Q: How does a nanobody grip a site where greasy side chains lie among charged groups, amides and exposed backbone? It has to cover the former without stranding the latter away from water. The target here is a DUF2147 domain-containing protein from Alphaproteobacteria.

Target: MTRFLSWAAALGLAALTAAPALAASASPVGSWEVTTGEARYKITACGDNGELCAKLIWLRDDQRTEQNLAVLNKYVVRGAEQTTANEWQGNVLFDGKAYEGRMTLKSTNYMTLKGCSGILCQTYQLTRI

Starting nanobody: EVQLVESGGGLVQPGGSLRLSCTTSTSNFNPYIMGWYRQAPGKQRELVASISSDGRTEYADSMKGRFTISRDNARNTVFLEMNNLTTEDTAVYYCNAMKIPHSFQEVDYWGQGTQVTVSS

Modelled complex:
């Protein structure tokens, strides 16, 4: 009797069910707004090995410049590969120039999206929406 | 469109100093990364110094310690203080205004340039 109860109690594999929820909360996938309210991005899985893409999906009225509108509803980061537990990095080529894109997940609901042209970089802070 | 006007160039003796200024036509100067570039005869244009909208600076290695970039957002002006000049600093110096907008494609504007000549 004690051996069967020990094995049934050892099958408290209910602890395994908590791990998947934590993994889901550690993903940049979803929709995000720049903390200044200027723009919104949608991040999706877009490759076979966990690559991520970022699409510009909305612009505040004062950000609707000709250059920003040219890529509205298009990907601005493509095929970003995971480099650490919380970082993804990809190169983006627009109009013959190469740009670096970096996504860094700071918490479940806070991340940064960084664009670089050589050593000069611009970082946007984003909150999940 | 952003227009940039450089001033403060001229002729100086080796070991001397100059202060370059660049004034912009835009009323919204703050979002731009401002920079100074130079081009000597027969050479490619090269970065001298840059200053971000929040005041962070970058310098080319050969300019560190001799050159200082600064900005006055209230006057829409960027400065380059150049000290201990040598004949190798002779070039046309260009002001640049650049940003990386939400498109992640850089947008930049250039001034006409100001000549700096270090005589020997």
């Amino acid at each position: 009797m004690t051996r069967f109860l020990s094995w049934a109690a050892a099958l408290g594999l209910a602890a395994l069910t908590a791990a998947p929820a934590l993994a889901a909360s550690a993903s940049p996938v979803g929709s995000w707004e720049v903390t200044t309210g200027e723009a919104r991005y949608k991040i999706t899985a877009c490759g076979d090995n966990g690559e991520l893409c970022a699409k510009l999906i909305w612009l505040r009225d004062d950000q609707r410049t000709e250059q920003n509108l040219a890529v509205l509803n298009k990907y601005v980061v493509r095929g970003a590969e995971q480099t650490t537990a919380n970082e993804w990095q990809g190169n983006v080529l627009f109009d013959g120039k190469a740009y670096e894109g970096r996504m860094t997940l700071k918490s479940t609901n806070y991340m940064t999206l960084k664009g670089c042209s050589g050593i000069l970089c611009q970082t946007y802070q984003l909150t999940r929406i | 469109e952003v227009q940039l006007v450089e001033s403060g160039g001229g002729l100086v003796q080796p070991g001397g100093s100059l202060r370059l200024s660049c004034t912009t036509s835009t009323s919204n100067f703050n979002p731009y990364i401002m920079g100074w570039y130079r081009q000597a005869p027969g050479k490619q244009r090269e970065l001298v110094a840059s200053i971000s909208s929040d005041g962070r600076t970058e310098y080319a290695d050969s300019m560190k310690g001799r050159f200082t970039i600064s900005r006055d957002n209230a006057r829409n002006t960027v400065f380059l203080e150049m000290n201990n000049l040598t004949t190798e600093d002779t070039a046309v110096y260009y002001c640049n205004a650049m940003k990386i907008p939400h498109s992640f494609q850089e947008v930049d504007y250039w001034g006409q340039g100001t000549q700096v000549t270090v005589s020997s």

A: It begins by using CDR3. Binder M98, I100 and F104 supply nonpolar packing, while H102, S103, Q105 and E106 make hydrogen bonds. Numbering is sequential along each chain, with no antibody scheme, and every substitution is in the binder. All structures and binding effects here are computed, and only experiments could confirm them.

Q: The first mutant combines I100V, H102P and E106V. I100 touches target C116, C121 and Q122, H102 hydrogen-bonds to target E38 and Y41, and E106 forms a salt bridge with target K97. What is the impact on binding strength?

A: Predicted strength increases, making this the best design so far. V100 adds a backbone hydrogen bond to target Q122. P102 keeps the backbone bond to target Y41 and rests against A39, L59 and N68, while V106 gives up the salt bridge. Proline may stiffen the loop in a useful shape, but no single substitution can be credited.

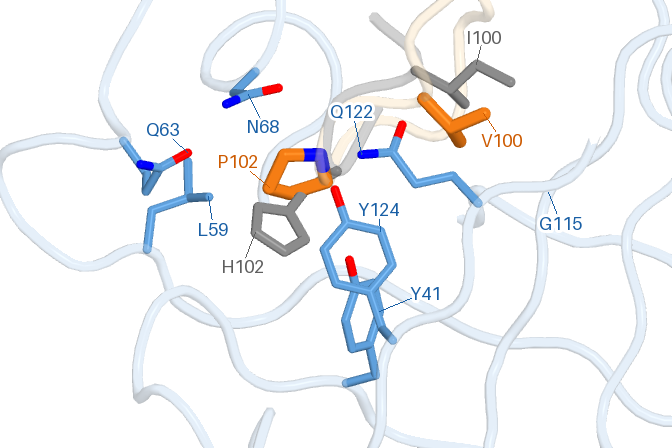
H102P and I100V near target Y41, N68, Q122 and Y124, with old side chains gray, new ones orange and target residues blue. Here and below, any dashes link polar atoms that lie close in one sampled model; the description keeps to bonds found in a majority of the models.

Q: Binder Y32, in CDR1, has no steady contact with the target. Would Y32N be a gain or a loss?

A: A large predicted gain, and it is carried forward. N32 meets target L120 and hydrogen-bonds to the backbone of C121. The pose shifts, bringing binder I33 onto target I119 and L120, and V100 onto target F94. Removing the bulky ring may let CDR1 settle closer.

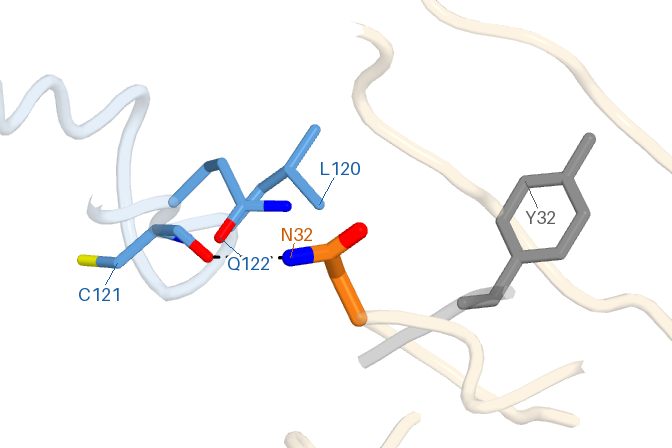
Y32N beside target L120, C121 and Q122.

Q: N32V replaces that asparagine against target L120 and C121. Should I worry about binding?

A: Yes, it is predicted to worsen, so N32 stays. Valine still reaches target L120 but loses the bond to C121, and V100 loses its backbone bond to target Q122. A side chain that branches so near the backbone may fit awkwardly here.

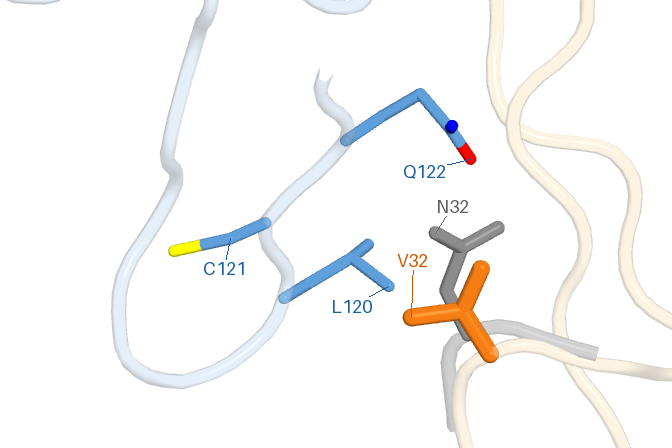
N32V beside target L120, C121 and Q122.

Q: Binder S103 lies against target N68 and hydrogen-bonds to it. What would you anticipate from S103N?

A: A steep decline in predicted binding, so serine stays. No reliable pose emerges, which leaves no new contacts to interpret. Asparagine can also hydrogen-bond, so the trouble may be its larger size or different geometry beside this target helix.

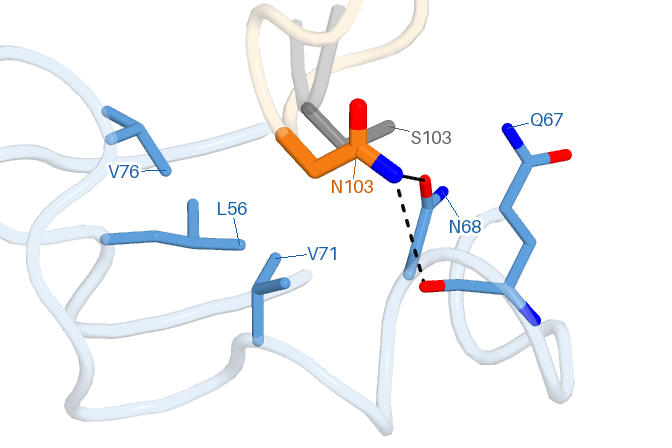
S103N with target Q67, N68 and V71.

Q: Take N32P, R56F and S103E together. N32 contacts target L120 and C121, R56 leans on target I119, and S103 bonds to target N68. Is this a gain-of-binding mutant?

A: No, it is predicted to lose heavily and is set aside. Its placement on the target is uncertain. Glutamate may crowd position 103, as suspected for asparagine, but either of the other substitutions could contribute.

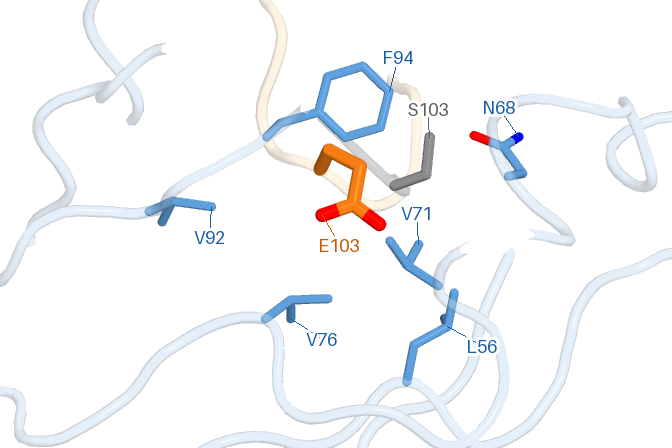
S103E with target N68, V71, V76 and F94.

Q: Binder S52 only grazes target I119, V107 only grazes target Q67, and S103 still holds target N68. How do S52G, S103D and V107I together affect binding strength?

A: Computed strength decreases sharply, and none is kept. Again there is no dependable pose. Aspartate may put a charge where it is poorly hydrated, although its effect cannot be separated from the other two.

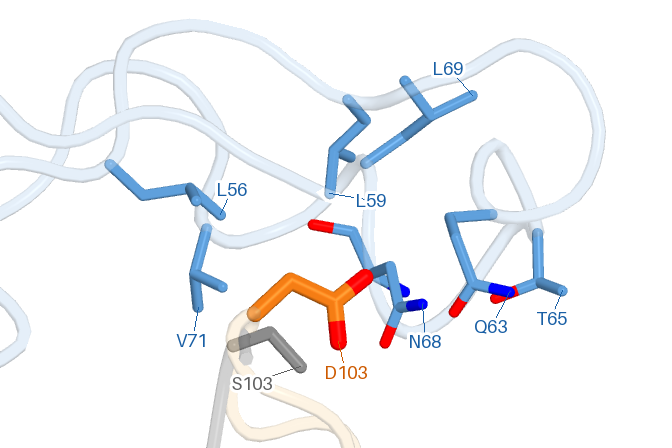
S103D laid onto the earlier design's pose, near target L59, Q63, N68 and V71.

Q: Binder I33 sits against target I119 and L120. Is I33L a gain or a loss?

A: A predicted gain, and it joins the best design so far. Leucine touches the same residues, so the contacts alone do not explain it. Moving the branch farther from the backbone may give a more comfortable fit on this nonpolar patch.

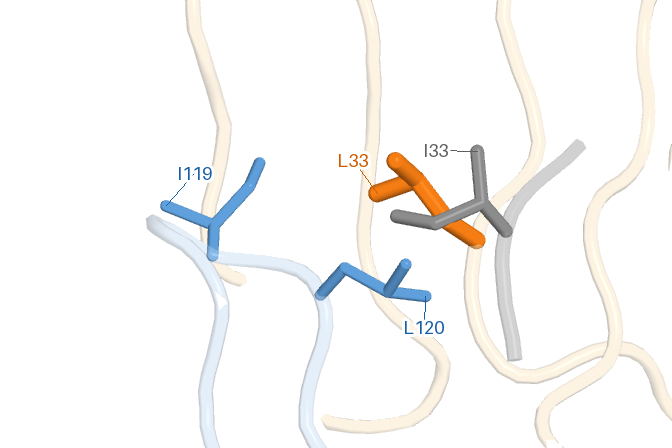
I33L against target I119 and L120.

Q: Binder M98 rests on target L120. Is there reason to fear that M98K wrecks binding?

A: No, it is expected to enhance binding, and K98 is carried forward. Lysine also rests on target L120, plausibly using its carbon chain while its charged tip stays in water. No new salt bridge appears, so the source of the gain is unclear.

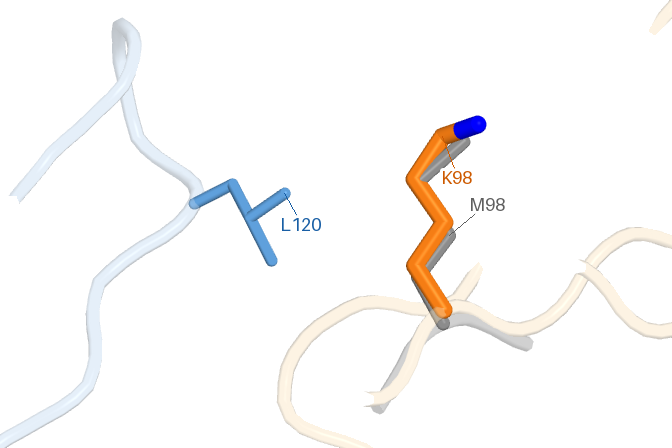
M98K beside target L120.

Q: What would you expect from S52E alone, given the serine's marginal contact with target I119?

A: A decline in modelled binding, so S52 remains. Glutamate finds no steady partner, and binder P102 loses a contact with target E38, although F104 gains one with target V76. An unpaired charge near a greasy patch may be the cost.

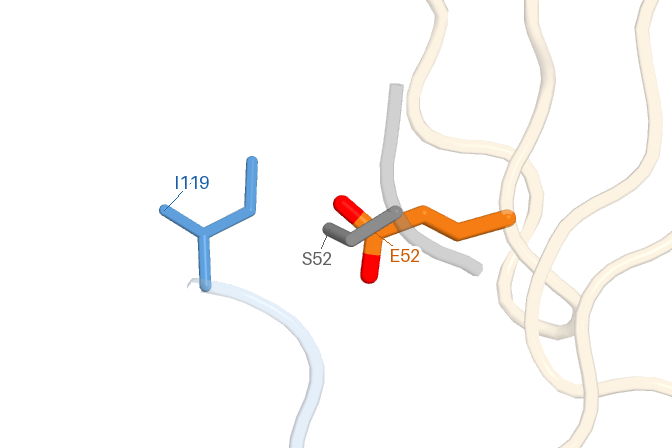
S52E near target I119.

Q: Consider E58Q, P102V and F104V. E58 touches target I119, and P102 touches target E38, A39 and Y124. F104 now nestles among target V92, F94, L113 and Y124, with a backbone bond to D95. Does this count as a gain of binding?

A: No, it is a large predicted loss, and the best design so far stands. Q58 only brushes target I119, while V102 retains target A39, Y124 and the bond to Y41. V104 touches just target V76. Losing the ring from its hydrophobic pocket is a likely cause, though this mutant does not isolate it.

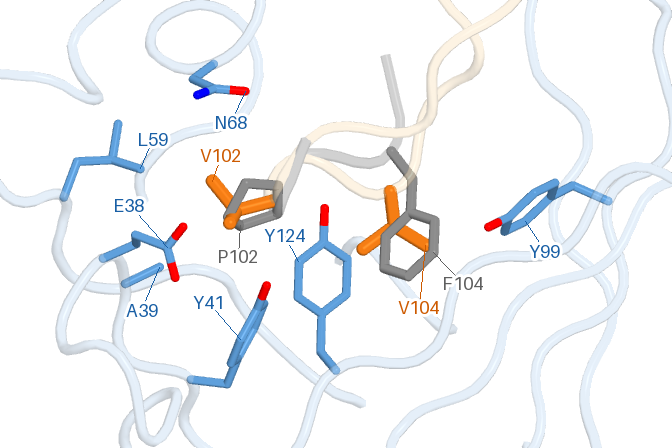
P102V and F104V with target E38, A39, Y41 and Y124.

Q: Binder V107 scarcely reaches target Q67. What does V107M do to binding strength?

A: Predicted strength is about the same, and valine is retained. Methionine makes equally faint contact, suggesting that extra length finds little to hold at this edge of the interface.

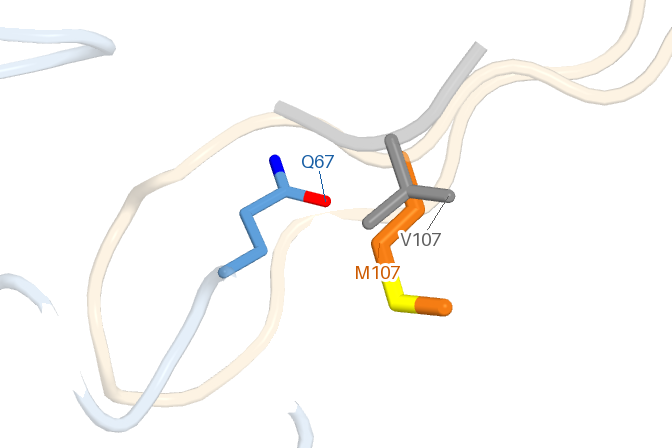
V107M near target Q67.

Q: Binder R56 lies on target I119. Would R56K be a gain or a loss?

A: Neither, by the prediction, so R56 stays. Lysine keeps that contact. Both residues offer a long carbon stem with a positive tip, so arginine's particular head group seems unnecessary.

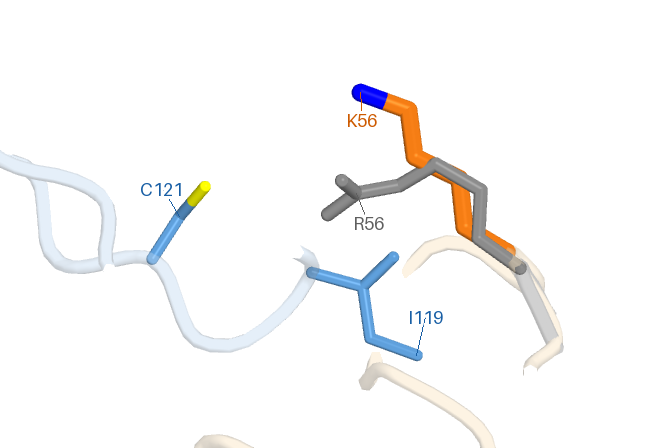
R56K with target I119 and C121.

Q: L33F changes the leucine covering target I119 and L120. Should I be concerned?

A: Yes, binding is predicted to worsen greatly, and L33 is kept. The ring touches the same pair, but elsewhere V100 loses its backbone bond to target Q122, N32 gains a bond to that residue, and P102 leaves target E38. Since isoleucine also trails leucine, shape probably matters here, with the ring perhaps nudging the loops out of position.

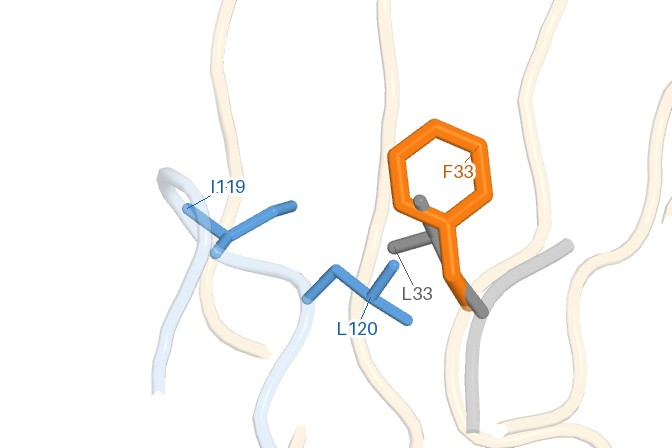
L33F against target I119 and L120.

Q: Binder N32 hydrogen-bonds to the backbone of target C121. What outcome would you anticipate for N32A?

A: Essentially no predicted change, and N32 stays. Alanine lightly brushes target L120, C121 and Q122. Both the C121 bond and V100's bond to target Q122 disappear, so neither seems essential, and their loss alone cannot explain N32V. The gain from Y32N therefore probably owes more to shedding bulk than to adding a hydrogen bond.

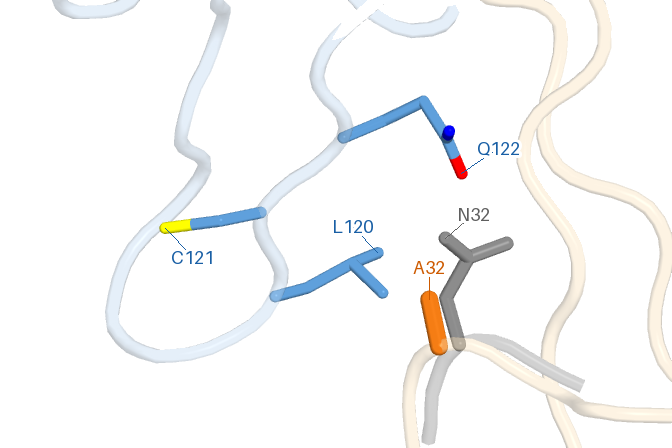
N32A beside target L120, C121 and Q122.

Q: Binder V106 now touches target F94, D95 and L120, with backbone bonds to Q67 and D95. Should V106I be considered a gain-of-binding mutant?

A: No, its computed effect is neutral, so valine remains. Isoleucine preserves all those contacts, although P102 slips off target E38. The extra carbon seems to fit without adding anything useful.

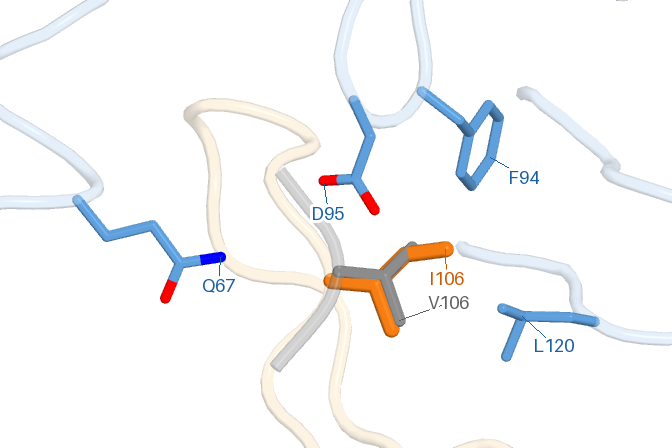
V106I among target Q67, F94, D95 and L120.

Q: Binder Q105 lies along target Q67 and V71. What is the impact of Q105Y?

A: Predicted binding strength falls sharply, and glutamine stays. The mutant has no trustworthy pose, so any explanation is tentative. A rigid ring may be unable to follow the helix surface as a flexible glutamine can.

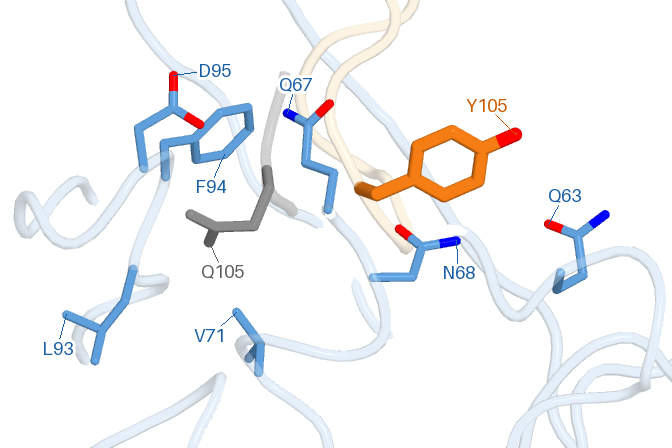
Q105Y laid onto the earlier design's pose, near target Q67, N68, V71 and F94.

Q: Binder P101 touches target N68 and makes a backbone bond to Y124, P102 makes one to target Y41, and S103 bonds to target N68. Would P101V, P102K and S103L together be a gain or a loss?

A: A large predicted loss, so none is adopted. V101 has no steady contact, and L103 moves to target A39. K102 forms a salt bridge with target E38 but also approaches the positive R60. V100 loses its backbone bonds to target Q122 and Y124. The loop appears to lose its seating, though the blame cannot be assigned to one substitution.

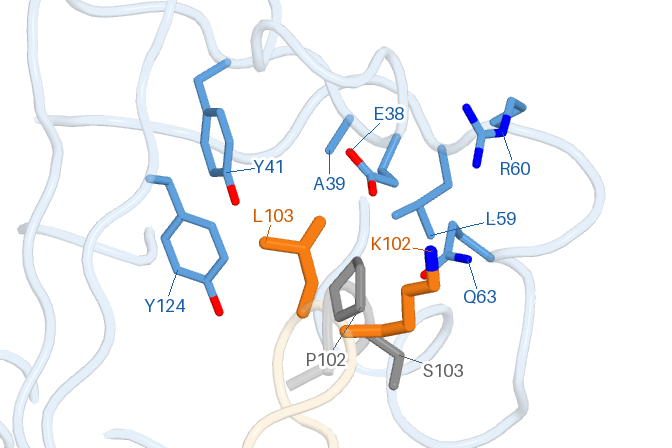
P102K and S103L, with the old binder laid onto the new pose, near target E38, A39, R60 and Q63.

Q: Which design comes out best overall?

A: The one carrying Y32N, I33L, M98K, I100V, H102P and E106V. Its predicted binding is far better than the starting nanobody's, and its interface is modelled with confidence.

Final nanobody: EVQLVESGGGLVQPGGSLRLSCTTSTSNFNPNLMGWYRQAPGKQRELVASISSDGRTEYADSMKGRFTISRDNARNTVFLEMNNLTTEDTAVYYCNAKKVPPSFQVVDYWGQGTQVTVSS

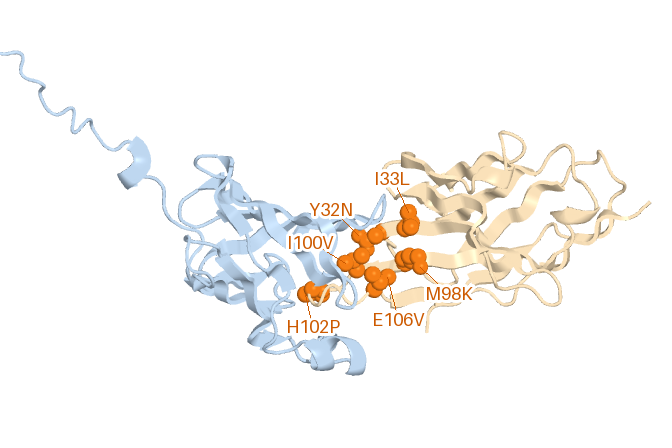
The whole final complex, with the target pale blue, the binder pale orange and side chains that differ from the start as orange spheres.

Q: What does this target want from a binder?

A: The predictions favor a CDR3 that combines backbone hydrogen bonds with compact nonpolar packing. Binder V100, P101 and P102 make backbone bonds to target Q122, Y124 and Y41. F104 sets an aromatic ring among target V92, F94, L113 and Y124, and valine or isoleucine at 106 covers target F94 and L120. Support for the side chains at 100 to 102 and 104 comes only from contacts and combined substitutions. Against the target helix, the favored residues are a small serine at 103 and a flexible glutamine at 105.

Around target I119 and L120, the predictions favor leucine at binder position 33, asparagine or alanine at 32, and lysine over methionine at 98. Lysine at 56 and methionine at 107 are tolerated. They argue against aromatic rings at 32, 33 and 105, valine at 32, glutamate at 52, and enlarging the serine at 103.